Side-chain edits in a minibinder against a bacterial bifunctional enoyl-CoA hydratase/phosphate acetyltransferase

The target is a bifunctional enoyl-CoA hydratase/phosphate acetyltransferase from bacteria.

Target sequence: MSADNGWSNTLNGMPAAGSSAERSKTMSMRDIELFTEITGDRNPLHYDEELAKQSPFGGLIVQGGVTSGMLNAIVAEALPGPGTVFLGMELKFSKGVLVGDTVTGRVEVKSVREDKPICSVEVSVVNQRGEVCLSGTATTYTMPLKKA

Starting binder sequence: GILELASQIQEAAREIERNPQNSKKAERRLKRLLKKALPELERLAAGAGSEALKEAAEMGATIARNALKQARKSPSLFVQISRVLVRNVRAKLQ

Predicted structure:
């Protein structure tokens, strides 16, 4: 075991630069409805089928926060793992996620500080057609959750 | 055939993931494999005997083109989309 570092009391330990984790989900109207309950976002683009079909998206899309929320699950469940929160994010939304799309979110560790449990990560969400829906970078902090 | 190319694509993607600091050779191999897969998928779509096979091959070609768009822009998206292609081929063209 190496000397203690900023990750010593984190559940998953220090991640390796270049490591990654993924999670997939098929999006549904239920996801839209749940996000509306959380935030109040009732944009017609998520509910009005006729308006959405006439839009550049061509159909109902989930709220952007539903798509980016995939990243929260990945960092908190897998990499860096339990205790992880975002300190900052810079995201580009480049394609809407249609109801019925299956998307895969991915987090890749770009750099890791040894003195503190802080990562720089590259993030993305792509759909089943290989189209990039969301891309960007983020900074994470991982709380030390190891029990005595 | 296309199933063999998919296996080779998956191997190249795994090599990149195993050694991300020294992955340029594997990235070039992945790019060459996708460039071989694309015309094979297009040929399968053109010669398909059923609408299901045609649609699956056309989707595969679309995914391959999208992966190749990322080859010089984002190595991580390049790998990620290449894995979407492998999943499509194995699920729909097997």
């Amino acid at each position: 075991m190496s000397a203690d570092n900023g990750w010593s009391n984190t559940l998953n330990g220090m991640p390796a630069a270049g490591s990654s984790a993924e999670r997939s989900k098929t999006m549904s109207m239920r996801d839209i409805e749940l996000f509306t309950e959380i935030t109040g976002d009732r944009n017609p683009l998520h509910y009005d089928e006729e308006l959405a079909k006439q839009s550049p998206f061509g159909g109902l899309i989930v709220q952007g926060g539903v798509t980016s929320g995939m990243l929260n699950a990945i960092v908190a469940e897998a990499l860096p793992g339990p205790g992880t929160v975002f300190l900052g994010m810079e995201l580009k939304f480049s394609k809407g996620v249609l109801v019925g799309d299956t998307v895969t979110g991915r987090v890749e560790v770009k750099s890791v500080r040894e003195d503190k449990p802080i990562c720089s990560v590259e993030v993305s969400v792509v759909n089943q057609r290989g189209e990039v829906c969301l891309s960007g970078t983020a900074t994470t902090y991982t709380m030390p959750l190891k029990k005595a | 055939g296309i199933l063999e190319l998919a296996s080779q694509i998956q191997e190249a993607a795994r090599e990149i993931e195993r050694n991300p600091q020294n992955s340029k050779k594997a990235e070039r191999r992945l790019k060459r494999l996708l460039k071989k897969a694309l015309p094979e998928l297009e040929r399968l779509a053109a010669g398909a005997g059923s609408e299901a096979l045609k649609e699956a091959a056309e989707m595969g070609a679309t995914i391959a083109r999208n992966a190749l768009k990322q080859a010089r822009k984002s190595p991580s998206l390049f790998v990620q989309i290449s894995r979407v292609l492998v999943r499509n081929v194995r699920a729909k063209l097997q």

All structures and binding outcomes here are computed predictions, not measurements.

1. The first mutant changes Pro75 to Arg at the start of the binder's helix 4, where the proline has no steady contact with the target. Predicted affinity is essentially unchanged, and the starting design remains the current lead. The arginine reaches target Glu108 and forms a salt bridge. A charge pair on a protein surface must compete with water and restrain a flexible side chain, which may be why it brings no clear benefit in this design.

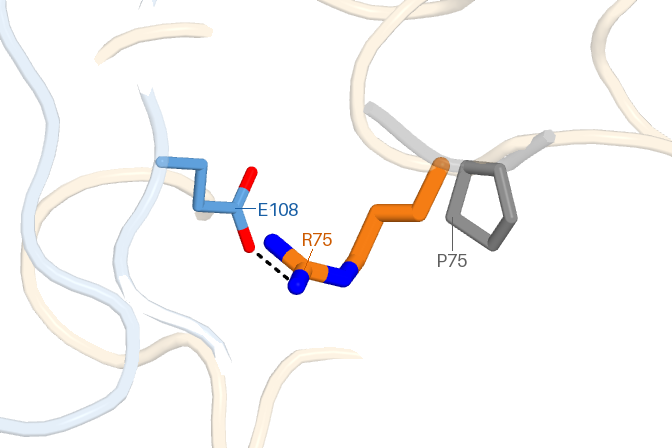
Pro75 to Arg, with the old side chain in gray, the new one in orange and target Glu108 in blue. Here and below, any dashes link polar atoms that lie close in one sampled model; the text goes by what most predictions agree on, which may be fewer bonds.

2. Two edits in helix 4 come together, Leu77 to Ile and Gln80 to Leu. Leu77 rests against target Val132. Gln80 lies against target Arg106 and Val126 and hydrogen bonds to the target at Ser124 and the backbone of Thr104. The mutant is predicted to bind more tightly and becomes the current lead, so both edits carry forward. Ile77 keeps the contact with target Val132 and adds Ser124, while Leu80 fits among target Glu22, Thr104, Arg106 and Val126. Binder Ser74 also gains a hydrogen bond to target Glu122. Even charged side chains have nonpolar stems, and covering these with leucine may be worth more than the glutamine's hydrogen bonds. Neither edit is tested alone, however, so the gain belongs to the pair.

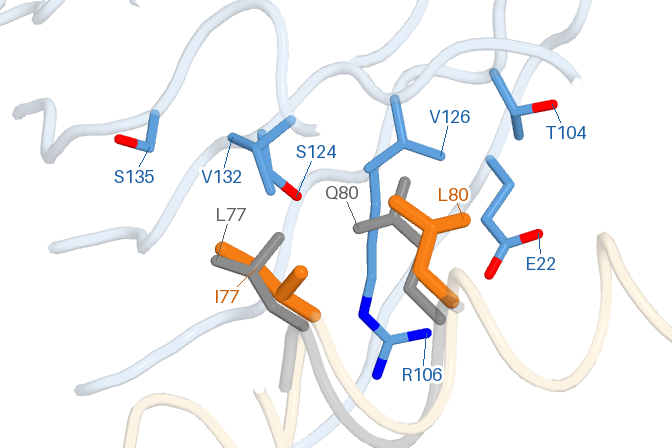
Gln80 to Leu and Leu77 to Ile, with target Glu22, Thr104, Arg106, Ser124, Val126, Val132 and Ser135.

3. In helix 3, the edit is Asn66 to Asp. The asparagine hydrogen bonds to the backbone of target Arg129 and sits against Gly130 in the same target loop. Predicted affinity decreases sharply, and the current lead keeps Asn66. The mutant cannot be placed on the target with confidence, so any explanation must come from the old contacts. Aspartate has nearly the same shape as asparagine, but its charged side chain cannot donate a hydrogen bond. The likely problem is that a donor facing the loop backbone gives way to a charge that is costly to remove from water.

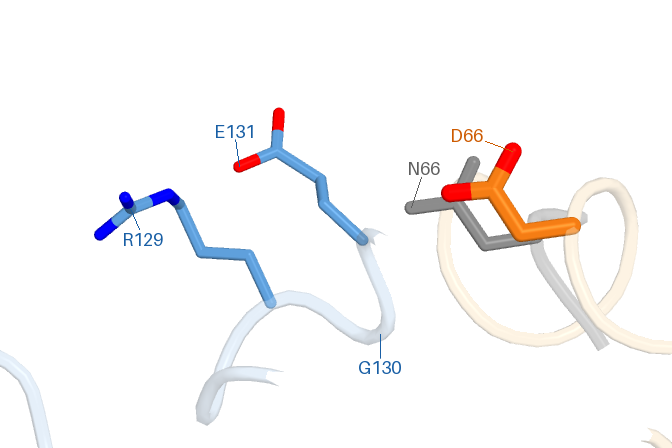
Asn66 to Asp, beside target Arg129, Gly130 and Glu131.

4. This mutant combines Ile63 to Glu and Gln70 to Arg, both in helix 3. Ile63 leans on target Arg129, whereas Gln70 only grazes target Val132. The pair is far inferior by the score, and neither edit is kept. No reliable bound arrangement emerges. A glutamate near an arginine might look attractive, but the isoleucine probably supplies nonpolar packing that glutamate cannot replace. The new arginine at binder position 70 could also be responsible, and the two effects cannot be separated.

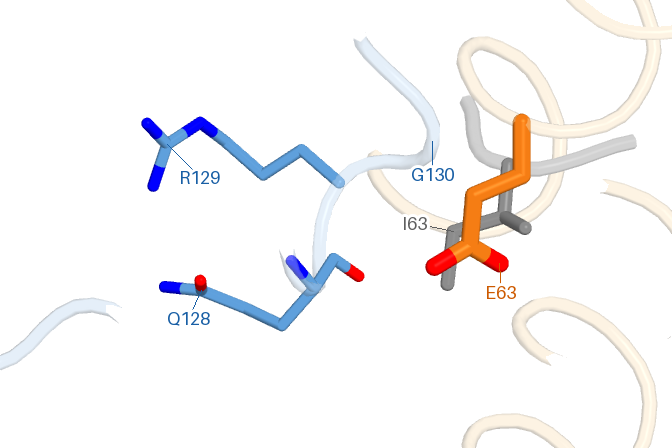
Ile63 to Glu, with target Gln128, Arg129 and Gly130.

5. Arg83 to Asn alters a helix 4 residue that forms a salt bridge with target Glu22 while lying near the like charge of target Arg106. Predicted affinity stays about level, so the current lead is retained. Asn83 still engages target Glu22, now through a hydrogen bond. Removing the positive charge plausibly gives up an attraction and relieves a repulsion, with the two roughly cancelling.

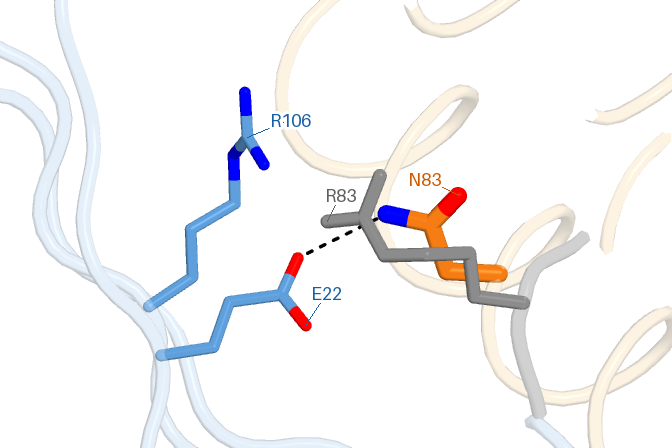
Arg83 to Asn, near target Glu22 and Arg106.

6. The edit Leu80 to Val shortens the helix 4 side chain that sits among target Glu22, Thr104, Arg106 and Val126. This mutant is predicted to bind more weakly, and Leu80 stays. Valine still touches target Thr104, Arg106 and Val126 but no longer reaches Glu22. It probably covers the patch less completely, and its branching next to the backbone is generally less favorable in a helix. Being nonpolar does not appear to be enough here.

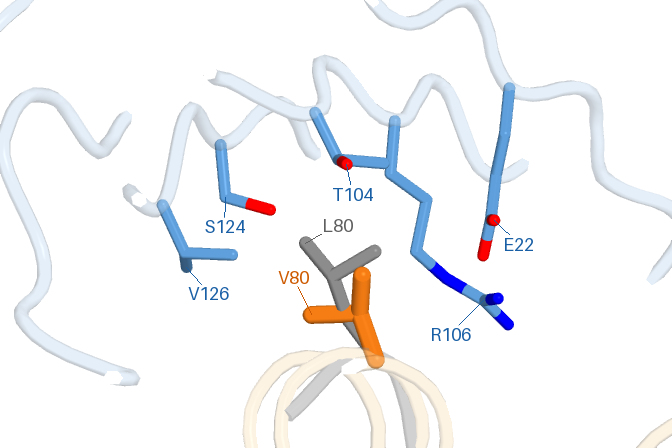
Leu80 to Val, among target Glu22, Thr104, Arg106, Ser124 and Val126.

7. At the neighboring position in helix 4, the edit is Val79 to Trp. The valine makes only glancing contact with target Arg106. The change is expected to hurt and is not carried forward. Tryptophan lies more fully against target Arg106, and binder Arg83 is no longer close to that like charge. Both changes sound favorable, so the contacts do not explain the result. One possibility is that the large ring constrains the side chains around it.

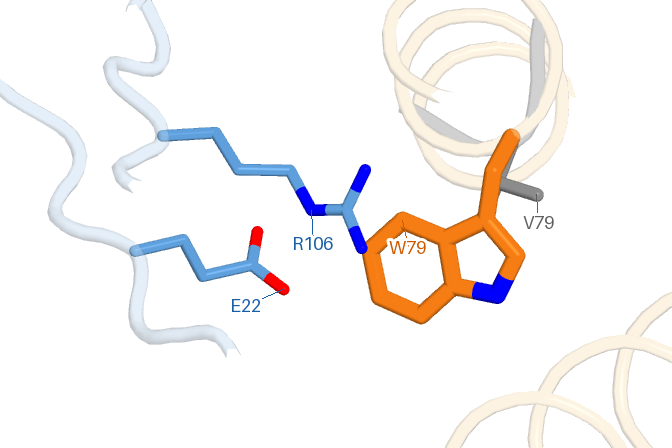
Val79 to Trp, with target Glu22 and Arg106.

8. Pro75 to Arg is now made in the current lead, which carries Ile77 and Leu80. As before, the proline has no lasting contact with the target. Predicted affinity increases, and this mutant becomes the current lead. Arg75 again forms a salt bridge with target Glu108, although it also comes near the positive charge of target Lys110. The same edit is neutral in mutant 1, so its value depends on the rest of the binder. Perhaps the edits at positions 77 and 80 seat helix 4 in a way that makes the bridge more useful, though the contacts do not establish this.

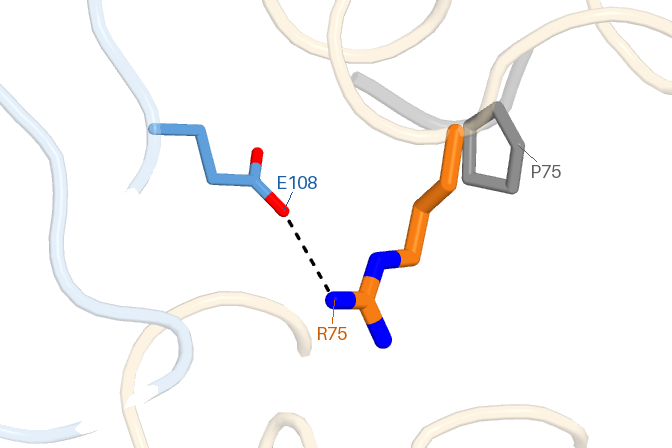
Pro75 to Arg, shown with target Glu108.

9. Arg72 to Asp reverses a charge near the end of helix 3, where the arginine makes no consistent contact with the target. The mutant is predicted to bind about as tightly as the current lead, which stays in place. The aspartate finds no steady partner on the target either. This position probably lies too far from the interface for its charge to matter much.

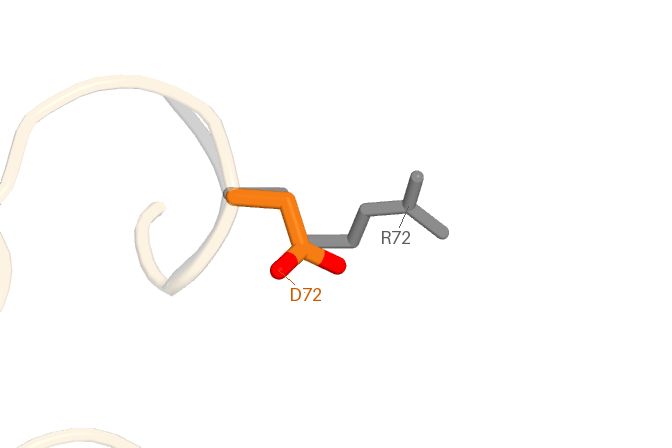
Arg72 to Asp, with no target residue close enough to be drawn.

10. The edit Ile81 to His replaces a helix 4 side chain that nestles against target Val126 and Gly130. Predicted affinity is much lower, and Ile81 is kept. The modelled complex is too uncertain to show new contacts. A valine side chain and a glycine offer little to satisfy a polar ring, so histidine probably pays for leaving water while also fitting the space less well than isoleucine.

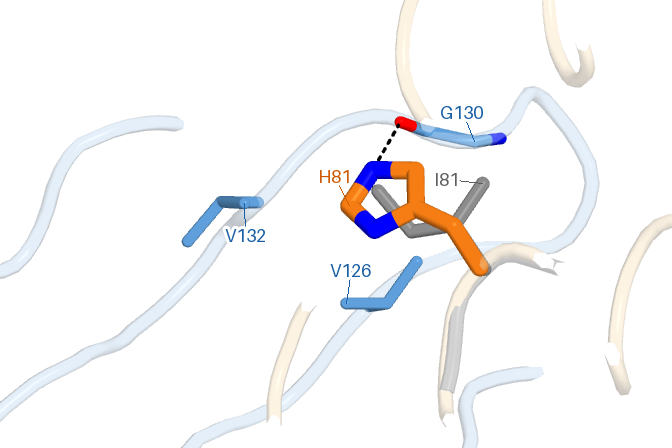
Ile81 to His, facing target Val126, Gly130 and Val132.

11. Two aromatic residues enter together, through Met59 to Trp in helix 3 and Leu80 to Phe in helix 4. Met59 lies along target Arg129, and Leu80 touches target Glu22, Thr104, Arg106 and Val126. The mutant is predicted to bind far more weakly, and both edits are dropped. Trp59 contacts target Gln128 instead of Arg129, while Phe80 keeps the leucine's partners. Elsewhere, binder Ile63 gains contact with target Gly130, and binder Ser76 gains a hydrogen bond to target Glu122. Binder Glu17 loses its salt bridge to target Arg106, along with its closeness to the like charge of target Glu22, and binder Pro20 leaves target Gly18. Such scattered changes suggest that the added bulk shifts the whole binder, but neither edit can be blamed individually.

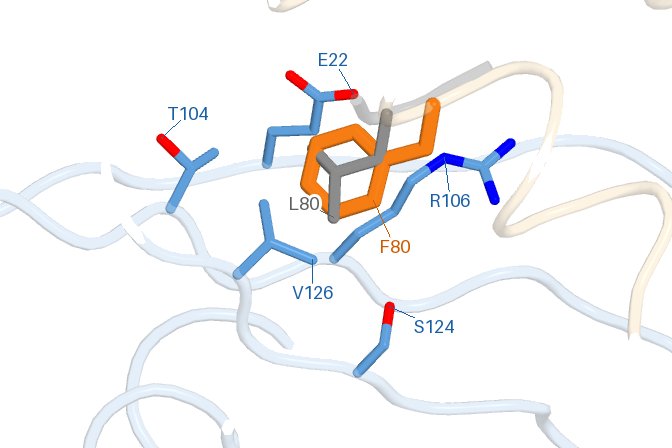
Leu80 to Phe, among target Glu22, Thr104, Arg106, Ser124 and Val126.

12. Gly47 to Ala adds a methyl group in helix 2, at a position with no stable contact to the target. The edit is expected neither to help nor to hurt, and the current lead keeps its glycine. Alanine likewise stays clear of the target. It generally favors a helix more than glycine does, but any such effect here does not show in predicted binding.

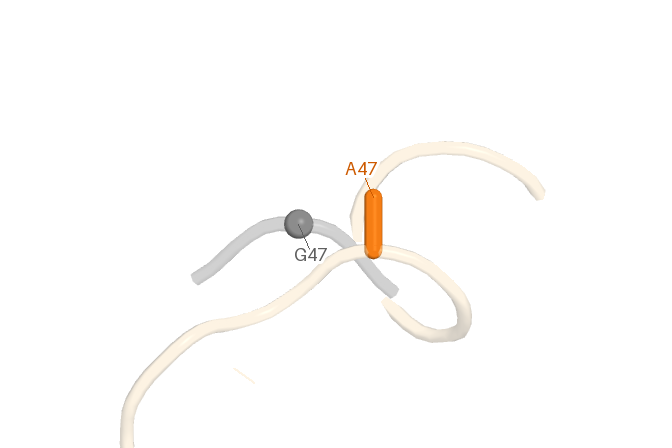
Gly47 to Ala, with no target residue near enough to appear.

13. Arg83 to Lys exchanges one positive side chain for another in helix 4. The arginine pairs with target Glu22 and sits close to target Arg106. This mutant is superior by the score and takes over as the current lead. Lys83 has the same salt bridge and the same like-charged neighbor, so the contacts alone do not account for the gain. Its smaller charged tip may fit more easily beside target Arg106. That would agree with mutant 5, where asparagine also removes the broad arginine head but gives up the salt bridge and only breaks even.

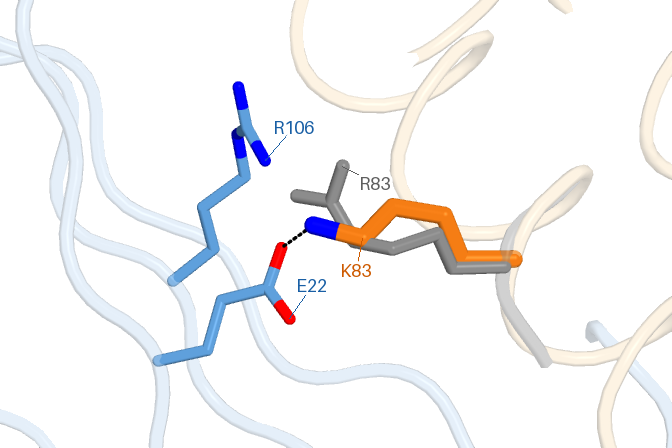
Arg83 to Lys, with target Glu22 and Arg106.

14. With Ile81 to Phe, a nonpolar ring replaces the helix 4 residue that meets target Val126 and Gly130. There is a large decrease in predicted affinity, so the isoleucine stays. Phe81 keeps those partners and extends to target Glu131 and Val132, and binder Ile63 gains contact with target Gly130. Meanwhile, binder Asn66 moves its hydrogen bond from the backbone of target Arg129 to that of Gly130 and loses its packing against that glycine. The ring seems to push the target loop out of its fit with helix 3. Since histidine also fares badly here, shape probably matters as well as polarity.

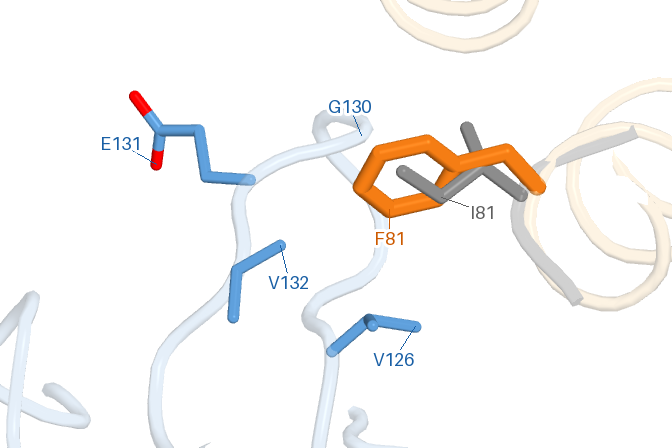
Ile81 to Phe, beside target Val126, Gly130, Glu131 and Val132.

15. Ser76 to His enlarges a residue near the start of helix 4. In the current lead, the serine hydrogen bonds to target Arg106 and Glu108 and rests against the latter. Predicted affinity is lower, and Ser76 is retained. Histidine hydrogen bonds to target Arg106 and to both the side chain and backbone of target Ser124, and it presses against target Arg106, Glu108, Glu122, Val123 and Ser124. However, the hydrogen bond to target Glu108 disappears, binder Ser74 loses its bond to target Glu122, and binder Ile81 parts from target Val126. The larger residue may prop the helix away from the target, making its own contacts at the expense of others.

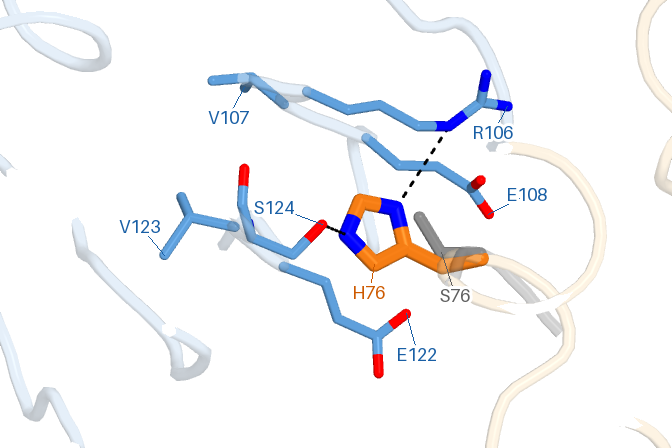
Ser76 to His, with target Arg106, Val107, Glu108, Glu122, Val123 and Ser124.

The best design overall is mutant 13, which carries Pro75 to Arg, Leu77 to Ile, Gln80 to Leu and Arg83 to Lys. It is predicted to bind far more tightly than the starting design, and its interface is modelled with confidence.

Final binder sequence: GILELASQIQEAAREIERNPQNSKKAERRLKRLLKKALPELERLAAGAGSEALKEAAEMGATIARNALKQARKSRSIFVLISKVLVRNVRAKLQ

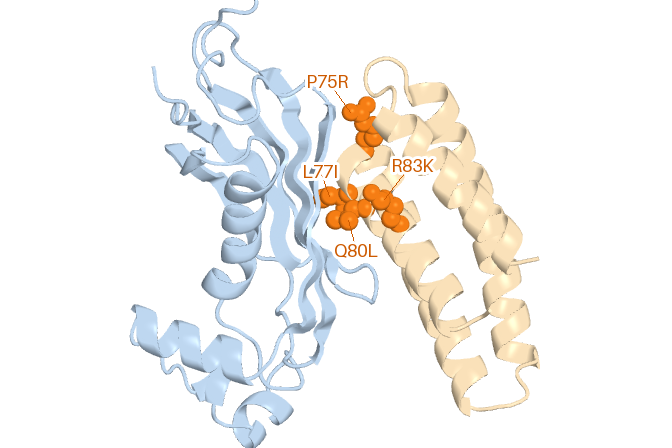
The whole final complex, with the target in pale blue, the binder in pale orange and the side chains that differ from the start as orange spheres.

Against this target, the predictions favor a binder that lays helix 4 across the target's strands, with medium-sized aliphatic side chains at the center. Binder Ile77 and Leu80, favored as a pair, cover target Ser124 and Val132 and the patch formed by target Glu22, Thr104, Arg106 and Val126. Binder Ile81 fits against target Val126 and Gly130. Helix 3 holds the target loop around Arg129, with nonpolar Met59 and Ile63 of the binder against that arginine and the neutral amide of binder Asn66 bonded to its backbone.

Around this center, the predictions favor a small polar residue at binder position 76 and positive charges facing the target's glutamates. Lysine is preferred at position 83, opposite target Glu22, and arginine at position 75, opposite target Glu108, is expected to help once Ile77 and Leu80 are present. The edits at binder positions 47 and 72, away from the target, make little difference.

The predictions argue against aspartate at binder position 66, the shorter valine at 80, and the rings tried at 76, 79 and especially 81. They also disfavor glutamate at 63 combined with arginine at 70, and tryptophan at 59 combined with phenylalanine at 80. On this surface, they favor a side chain that fits its space and preserves its neighbors' contacts over a larger one that touches more of the target.